An arginine juts from a helix of the target, a putative transcriptional regulator from Bradyrhizobium sp. WSM1253, and meets both chains of an antibody Fv. Around it lie small alanines, other charged residues and a neighbouring loop. All structures and binding outcomes here are computational predictions, not measurements.

Target sequence: MRKPKLLPFFDLHDHGVLLGRRQIDRLEAEGKFPKRVPIGANRVGWVATEIDDWVNAAIARRVRTIAVQELAERVA

Starting antibody: VH: EVQLVESGGGLVQPGGSLRLSCAASGFTANFYFLNWVRQAPGKGLEWVSYIWTIMDEKYYADSVKGRFTISRDNAKNSLYLQMNSLRAEDTAVYYCARNGPYYTPGIPIDAMDYWGQGTLVTVSS VL: DIVMTQSPLSLPVTPGEPASISCRSSQSLEAGPGITFLDWYLQKPGQSPQLLIYLASNRASGVPDRFSGSGSGTDFTLKISRVEAEDVGVYYCMQSILPYTFGQGTRLEIK

Predicted structure:
Amino acid sequence: MRKPKLLPFFDLHDHGVLLGRRQIDRLEAEGKFPKRVPIGANRVGWVATEIDDWVNAAIARRVRTIAVQELAERVA
Amino acid sequence: EVQLVESGGGLVQPGGSLRLSCAASGFTANFYFLNWVRQAPGKGLEWVSYIWTIMDEKYYADSVKGRFTISRDNAKNSLYLQMNSLRAEDTAVYYCARNGPYYTPGIPIDAMDYWGQGTLVTVSS
Amino acid sequence: DIVMTQSPLSLPVTPGEPASISCRSSQSLEAGPGITFLDWYLQKPGQSPQLLIYLASNRASGVPDRFSGSGSGTDFTLKISRVEAEDVGVYYCMQSILPYTFGQGTRLEIK
């Protein structure tokens, strides 16, 4: 079984997570972001596939939200 | 391999309640959008409910708002539909379906790529 | 809600011949950054629905290239270039701008 790739905080941006550390901490505390994994004494990481899935879902939802808003504006 | 298995269907009287379950395997349900879609006997498909599981963001068809509640249990990798105040017109096979990622070039978008086998709910006196 | 209307509702076809199914929406399904929010599903006899076409024209994984989708705005078409016996079932279009709505279905049968 292949071990998952872990991303440190600064690599999250390259995967499309454009949030600051405080925002990530808040979302994770609310159960709305992939859970961090300890990787050393004072270091944490995130599972790359979970981050990619989270980002892809967020984009898909945003695209639908825009579509819903555009439809509502056409009727108005 | 991705699988969705519904359970919990049965016969119930009008005004009654029933809870459907959908067990997911081969993927982490928490990171996906999940749906309930129903089909009355001999009829077409009707979307019922949708959840963005990790955000706990829920949507319902007008026909079920206030009566049905979609929820999940991440520890069991499972989706639920609590159905209250059931009516005869709720009689249907209920399917659980996953929104999978599909792309237009450069933009992830999703569609219901995996469906369970369905579970029958009959609402009859 | 967006109303989806399919025609024909019943489509008997001789194997090897083409088939065409029309789907109309009560409002344009074009929105966002050039996205067409229209999907097609097939439900074979005794089976659960399966995704055929997403975003009007893209074949889902494993779908044969004899299936094609086209259209924009409010008018959409699913075509099967050469119908095979395994294509029997009910075809649904669905608009994917929330709340989702399906067409009535088109039953394709071998005559």

Antibody residues carry a VH or VL label and are numbered sequentially along each chain; unlabelled residues are the target's. That central arginine, R64, starts out paired with VH D110. VH covers the loop at K32 and the helical surface around A57 and R61, while VL continues toward R74. Each variant is compared with the parent sequence, the best design so far.

## Variant 1: VH position 101

VH P101, in CDR-H3, makes no lasting contact with the target. What does VH P101Y do?

Result: Predicted affinity rises, and the swap joins the parent sequence. The tyrosine lies against N56 and A57, and VH D110 reaches A60, though it loses a backbone hydrogen bond to R64. The ring probably covers helix surface that proline left bare.

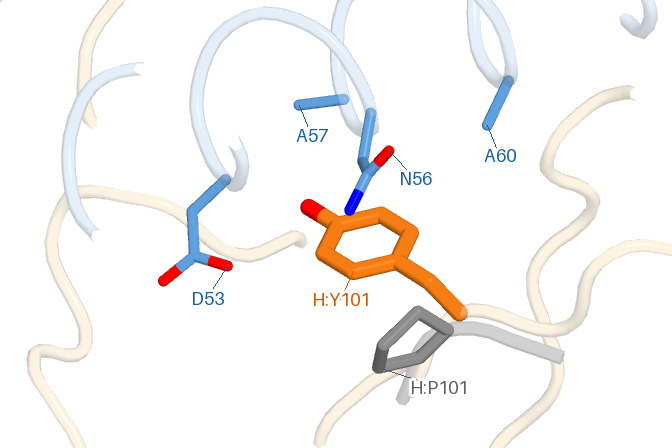
VH P101Y beside D53, N56, A57 and A60, with the old side chain gray, the new one orange and target residues blue. Each close-up shows one of several predicted models, with close polar atoms joined by dashes; the text follows the consensus of the predictions, so the two can differ.

## Variant 2: two rings and a proline

VH Y59 hydrogen-bonds to R61, VL P33 grazes V63, and VL F37 covers V63 and A67. How does VH Y59F with VL P33S/F37D fare?

Result: The modelled interaction gets much weaker, and no reliable pose emerges. Putting a carboxylate against nonpolar residues is a plausible cause, as is losing the tyrosine hydroxyl.

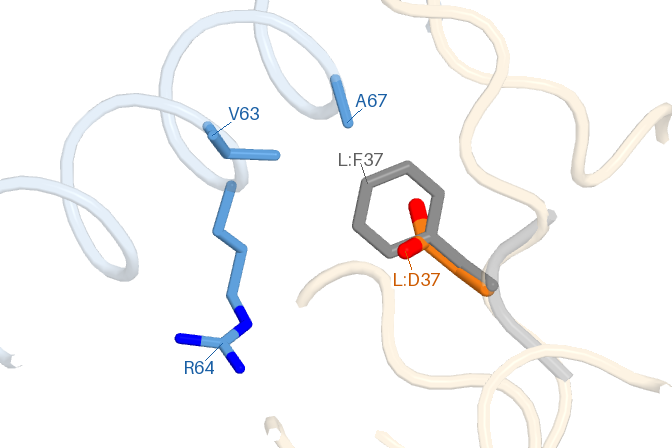
VL F37D laid onto the parent's pose, near V63, R64 and A67.

## Variant 3: CDR-H1 and CDR-H2

VH F33 rests on A57 and R61, VH I54 on K32, F33 and W54, and VH M55 on K32. What follows from VH F33R/I54V/M55F?

Result: Predicted affinity is about level, and the parent stays. The arginine sits near the like-charged R64, the valine keeps only K32, and the new phenylalanine covers A57, A58 and R61. That ring may make up for the one removed.

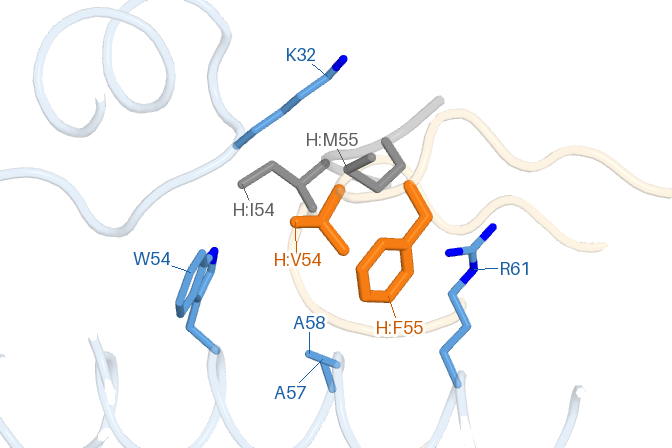
VH I54V/M55F near K32, W54, A57, A58 and R61, with the parent laid onto the new pose.

## Variant 4: moving the aromatics

VH W52 spans A57, A58 and R61, VH M55 touches K32, VH Y101 meets N56 and A57, and the VL G32 backbone bonds to E70. What about VH W52F/M55F/Y101A with VL G32S?

Result: Predicted affinity falls; nothing is kept. VH F52 misses A58, VH F55 turns to R61, and VH A101 merely brushes D53. The serine adds a hydrogen bond to E70, apparently too little to offset thinner coverage of the helix.

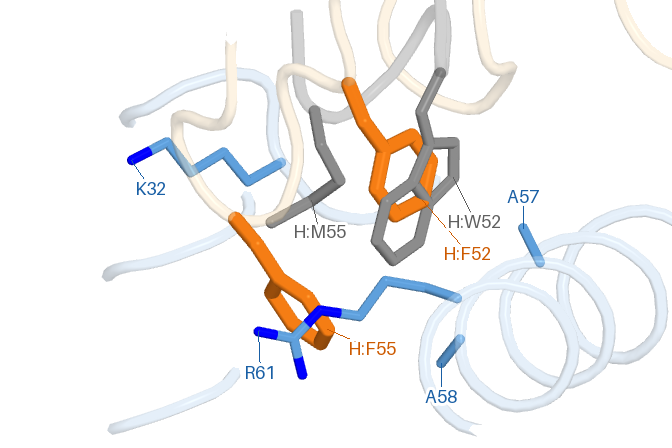
VH W52F/M55F with K32, A57, A58 and R61.

## Variant 5: both ends of the site

VH Y32 skims D53, VH D110 touches A60 and pairs with R64, and VL S28 and VL E30 bond to R74 through backbone atoms. How does VH Y32W/D110Y with VL S28G/E30W compare?

Result: The modelled interaction gets weaker, so the parent stands. The tryptophans settle against D53 and R74, and the backbone bonds survive. VH Y110 keeps A60 but cannot form the salt bridge, a likely cost alongside the lost bond from VH Y59 to R61.

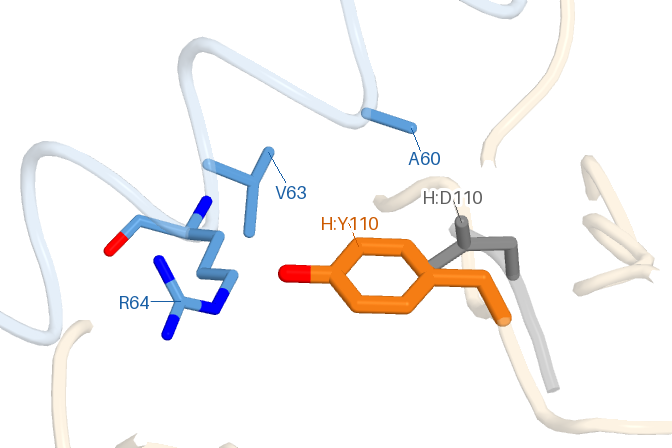
VH D110Y beside A60, V63 and R64.

## Variant 6: around the arginines

VH Y59 bonds to R61, VH D110 pairs with R64, VL L98 leans on R64, and VL P33 grazes V63. What happens with VH Y59M/D110S and VL P33G/L98R?

Result: Predicted affinity falls sharply, and the variant is dropped. Both new VH residues lose touch with the target, VL G33 only skims E70, and VL R98 lies against L71. Removing partners of both arginines while adding positive charge probably suits this basic surface poorly.

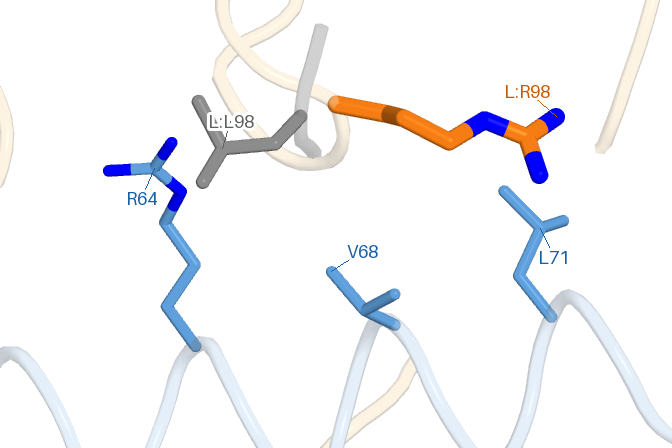
VL L98R with R64, V68 and L71.

## Variant 7: along CDR-H3

VH Y101 covers N56 and A57, VH Y103 hydrogen-bonds to N56, VH I107 brushes I59 and V63, and VH D110 pairs with R64. Where does VH Y101N/Y103R/I107V/D110N lead?

Result: The modelled interaction is far weaker than the parent's, which stays. VH R103 still bonds to N56, but VH N101 gives up A57 and the valine loses contact. VH N110 hydrogen-bonds to R64, yet a neutral amide may be a poor substitute for the charge.

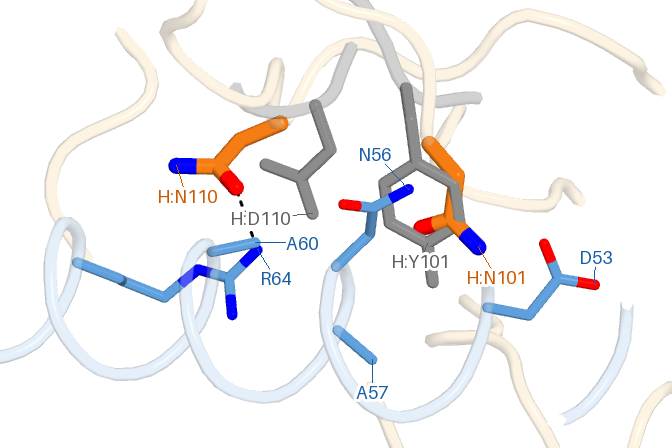
VH Y101N/D110N among D53, N56, A57, A60 and R64.

## Variant 8: VH position 52

VH W52 lies across A57, A58 and the side chain of R61. What does VH W52R do alone?

Result: Predicted affinity falls steeply, and tryptophan remains. The arginine gives up those contacts and brings its charge close to R61. Repulsion and the loss of a broad, flat surface over the alanines probably both contribute.

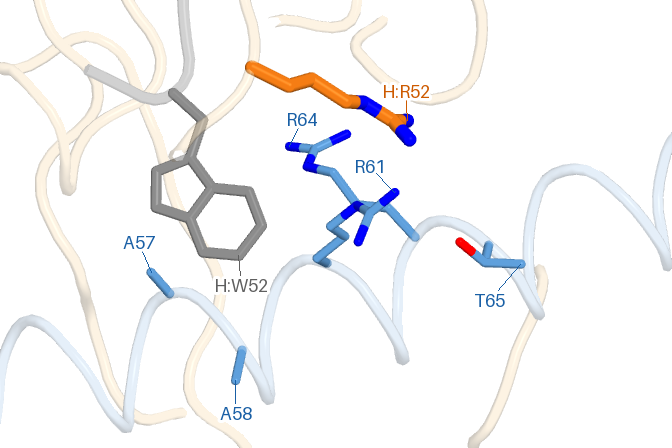
VH W52R near A57, A58, R61, R64 and T65.

## Variant 9: VH position 54

VH I54 nestles against K32, F33 and W54. How does VH I54V fare without companions?

Result: The modelled interaction gets weaker, so isoleucine stays. Valine, one carbon shorter, only grazes K32 and W54, and VH M55 loses K32. Reach seems to matter here, suggesting that the other swaps in variant 3 compensated for it.

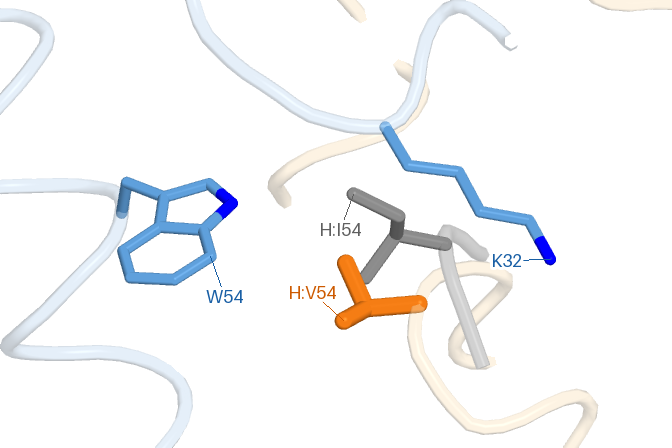
VH I54V beside K32 and W54, with the parent laid onto the new pose.

## Variant 10: VL position 31

VL A31, in CDR-L1, sits against A67. What comes of VL A31Y?

Result: Predicted affinity falls, and the swap is discarded. Tyrosine reaches A67, E70 and R74 and hydrogen-bonds to R74, but the backbone bonds from VL S28 and VL E30 to that arginine disappear. The ring may disturb the loop's fit, so a better-connected residue need not improve the whole interface.

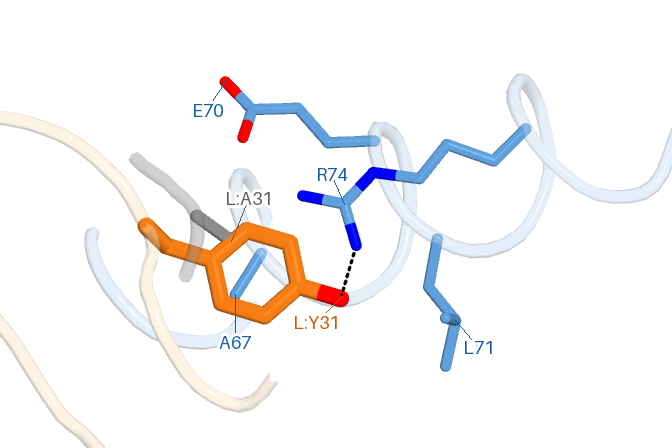
VL A31Y with A67, E70, L71 and R74.

## Variant 11: VH position 59

VH Y59 rests against R61 and hydrogen-bonds to it. What is the effect of VH Y59M by itself?

Result: The modelled interaction weakens, and tyrosine is retained. Methionine makes no lasting target contact, presumably because it offers arginine neither a ring nor a hydroxyl. This swap may explain part of the larger decline in variant 6.

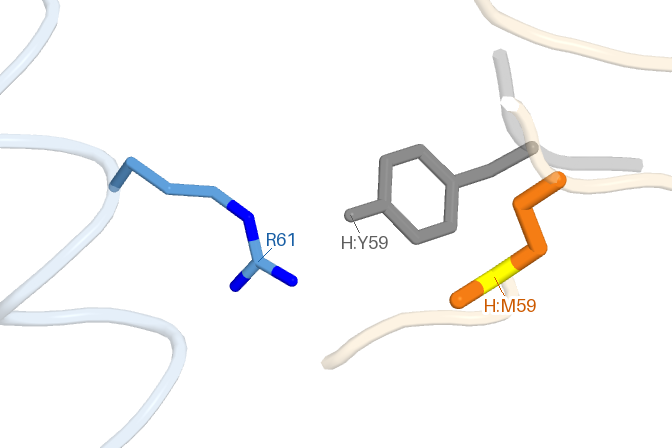
VH Y59M next to R61.

## Variant 12: facing the target loop

VH I54 meets K32, F33 and W54, VH M55 touches K32, and VL P33 skims V63. How does VH I54W/M55L with VL P33V compare?

Result: Predicted affinity falls, leaving the parent in place. The tryptophan keeps isoleucine's contacts and adds G31, the leucine moves to R61, and the valine loses the target. VH Y59 also loses its bond to R61, which may outweigh the extra coverage.

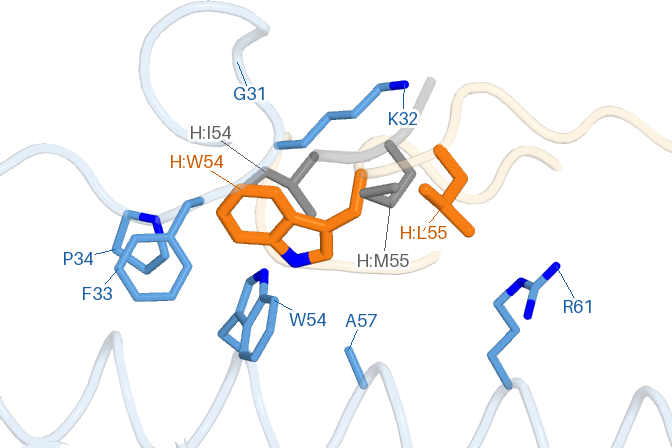
VH I54W/M55L among G31, K32, F33, P34, W54, A57 and R61.

## Variant 13: two tyrosines and an isoleucine

VH Y32 lightly touches D53, VH Y50 brushes R61 and R64, and VL I97 lies on A67 and V68. What does VH Y32F/Y50F with VL I97N do?

Result: The modelled interaction gets stronger, and all three swaps enter the parent sequence. VH F32 settles against D53, while VH F50 only grazes R61, and VL N97 skims V68 and L71. Elsewhere VH F33 gains A60 and VH D110 regains its backbone bond to R64, but CDR-L1 loses some contacts. These mixed changes do not clearly explain the gain.

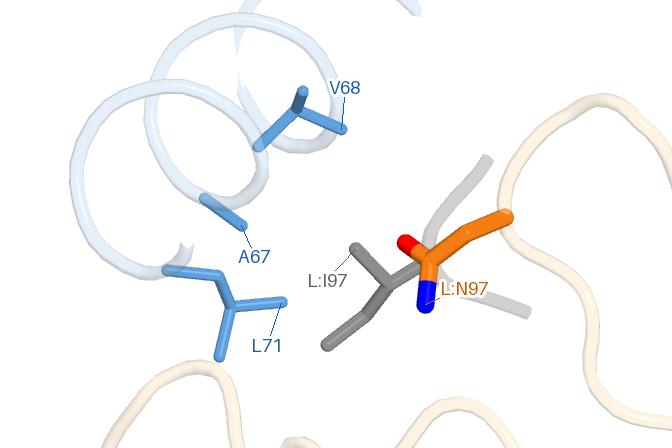
VL I97N beside A67, V68 and L71.

## Variant 14: mostly VL

VH F32 touches D53, VL F37 covers R64 and A67, and VL S28 and VL N97 both brush L71. What happens with VH F32L and VL S28A/F37I/N97Y?

Result: Predicted affinity falls a long way, with no dependable pose, and the parent stays. As in variant 2, the ring at VL position 37 is gone. That hints at a need for an aromatic there, though neither variant isolates it.

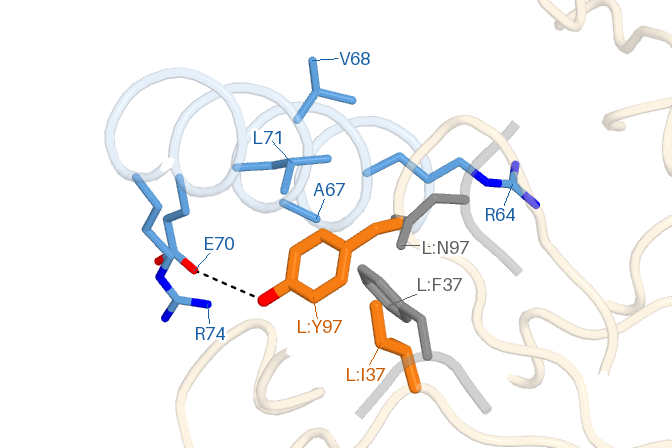
VL F37I/N97Y with R64, A67, V68, E70, L71 and R74.

## Variant 15: near V63

VH T28 has no lasting contact, VH I107 touches V63, VH P108 meets N56 and I59, and VL F37 covers R64 and A67. How does VH T28N/I107T/P108I with VL F37W fare?

Result: Predicted affinity rises, and all four swaps are carried forward. VH N28 skims E50, and VH T107 and VH I108 keep their predecessors' contacts. VL W37 extends to V63, as does VL P33, although some hydrogen bonds to R64 are lost. Fuller nonpolar coverage may help, but no single swap can be credited.

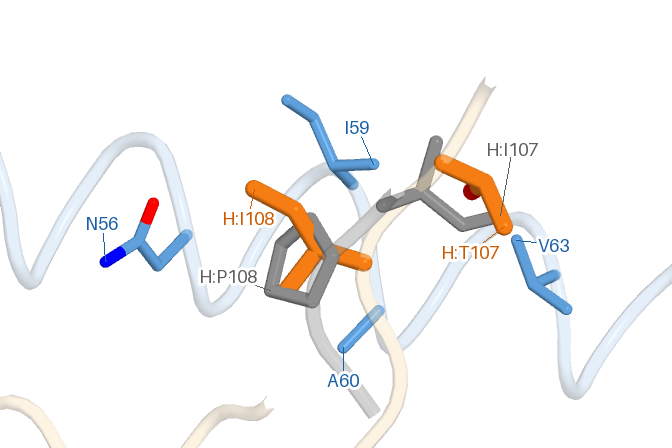
VH I107T/P108I beside N56, I59, A60 and V63.

## Variant 16: larger side chains

VH I54 meets K32, F33 and W54, VH I108 touches N56 and I59, VH D110 pairs with R64, and VL P33 rests on V63. What follows from VH I54Y/I108W/D110Y with VL P33L?

Result: The modelled interaction gets much weaker; the parent is unchanged. VH Y54 adds hydrogen bonds to W54 and the loop backbone, VH W108 reaches nothing new, and the leucine only grazes V63 and E70. The salt bridge vanishes, along with bonds from VH Y59 to R61 and VL Y100 to R64. Those losses probably dominate.

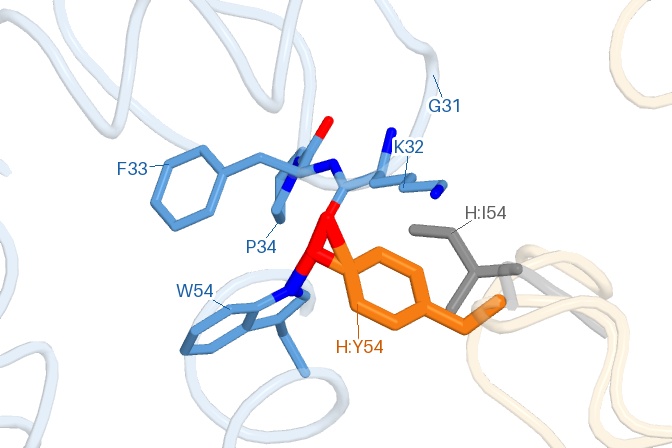
VH I54Y with G31, K32, F33, P34 and W54.

## Variant 17: peripheral positions

VH Y103 bonds to N56, the backbones of VL E30 and VL G32 bond to R74 and E70, and VL N97 now touches L71. What about VH Y103E with VL E30L/G32S/N97I?

Result: Predicted affinity holds roughly steady, so the parent is kept. The glutamate loses N56, the backbone bonds persist, and the isoleucine covers A67, V68 and L71. Gains and losses may cancel, or these side chains may matter little.

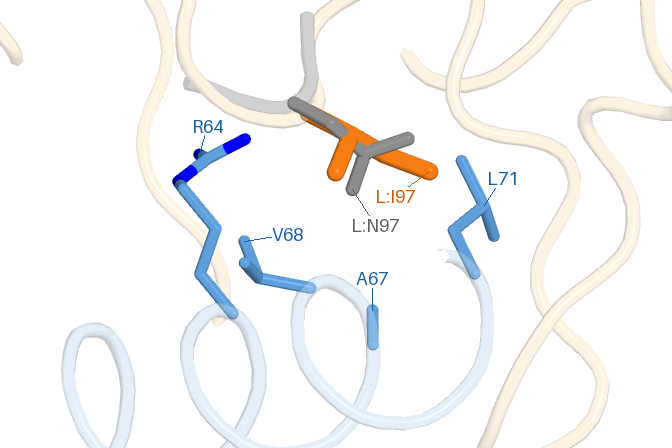
VL N97I near R64, A67, V68 and L71.

## What this target wants

The best design is variant 15, carrying VH T28N/Y32F/Y50F/P101Y/I107T/P108I and VL F37W/I97N. Its pose is confidently modelled, and its predicted affinity is far above that of the start.

Final antibody: VH: EVQLVESGGGLVQPGGSLRLSCAASGFNANFFFLNWVRQAPGKGLEWVSFIWTIMDEKYYADSVKGRFTISRDNAKNSLYLQMNSLRAEDTAVYYCARNGYYYTPGTIIDAMDYWGQGTLVTVSS VL: DIVMTQSPLSLPVTPGEPASISCRSSQSLEAGPGITWLDWYLQKPGQSPQLLIYLASNRASGVPDRFSGSGSGTDFTLKISRVEAEDVGVYYCMQSNLPYTFGQGTRLEIK

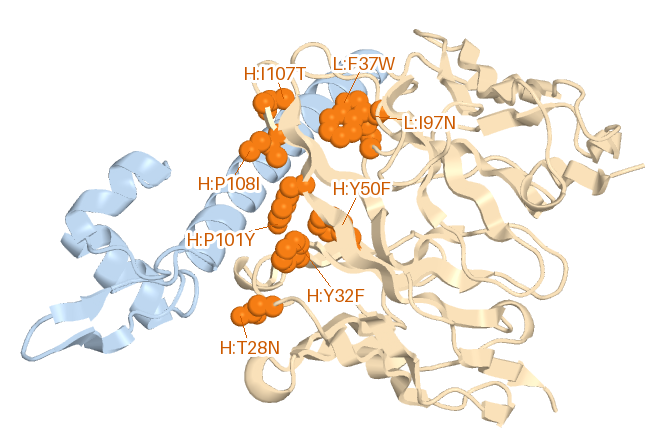
The final complex, with the target pale blue, the antibody pale orange and side chains that differ from the start as orange spheres.

The predictions favor broad rings over the alanine-rich helix and suitable partners for its arginines. Single swaps give the clearest evidence: tyrosine at VH 101 over N56 and A57, tryptophan at VH 52 over A57, A58 and R61, and tyrosine at VH 59 bonding to R61. Isoleucine at VH 54 reaches K32, F33 and W54 better than valine.

Grouped swaps suggest, less firmly, keeping VH D110 for its salt bridge to R64 and an aromatic at VL 37 over V63 and A67. CDR-L1 holds E70 and R74 through backbone bonds that survive several side-chain changes, but alanine at VL 31 is favored over tyrosine. The models argue against positive charge facing R61 from VH 52, against shrinking the central rings, and against bulk that gains contacts at the expense of existing hydrogen bonds and salt bridges.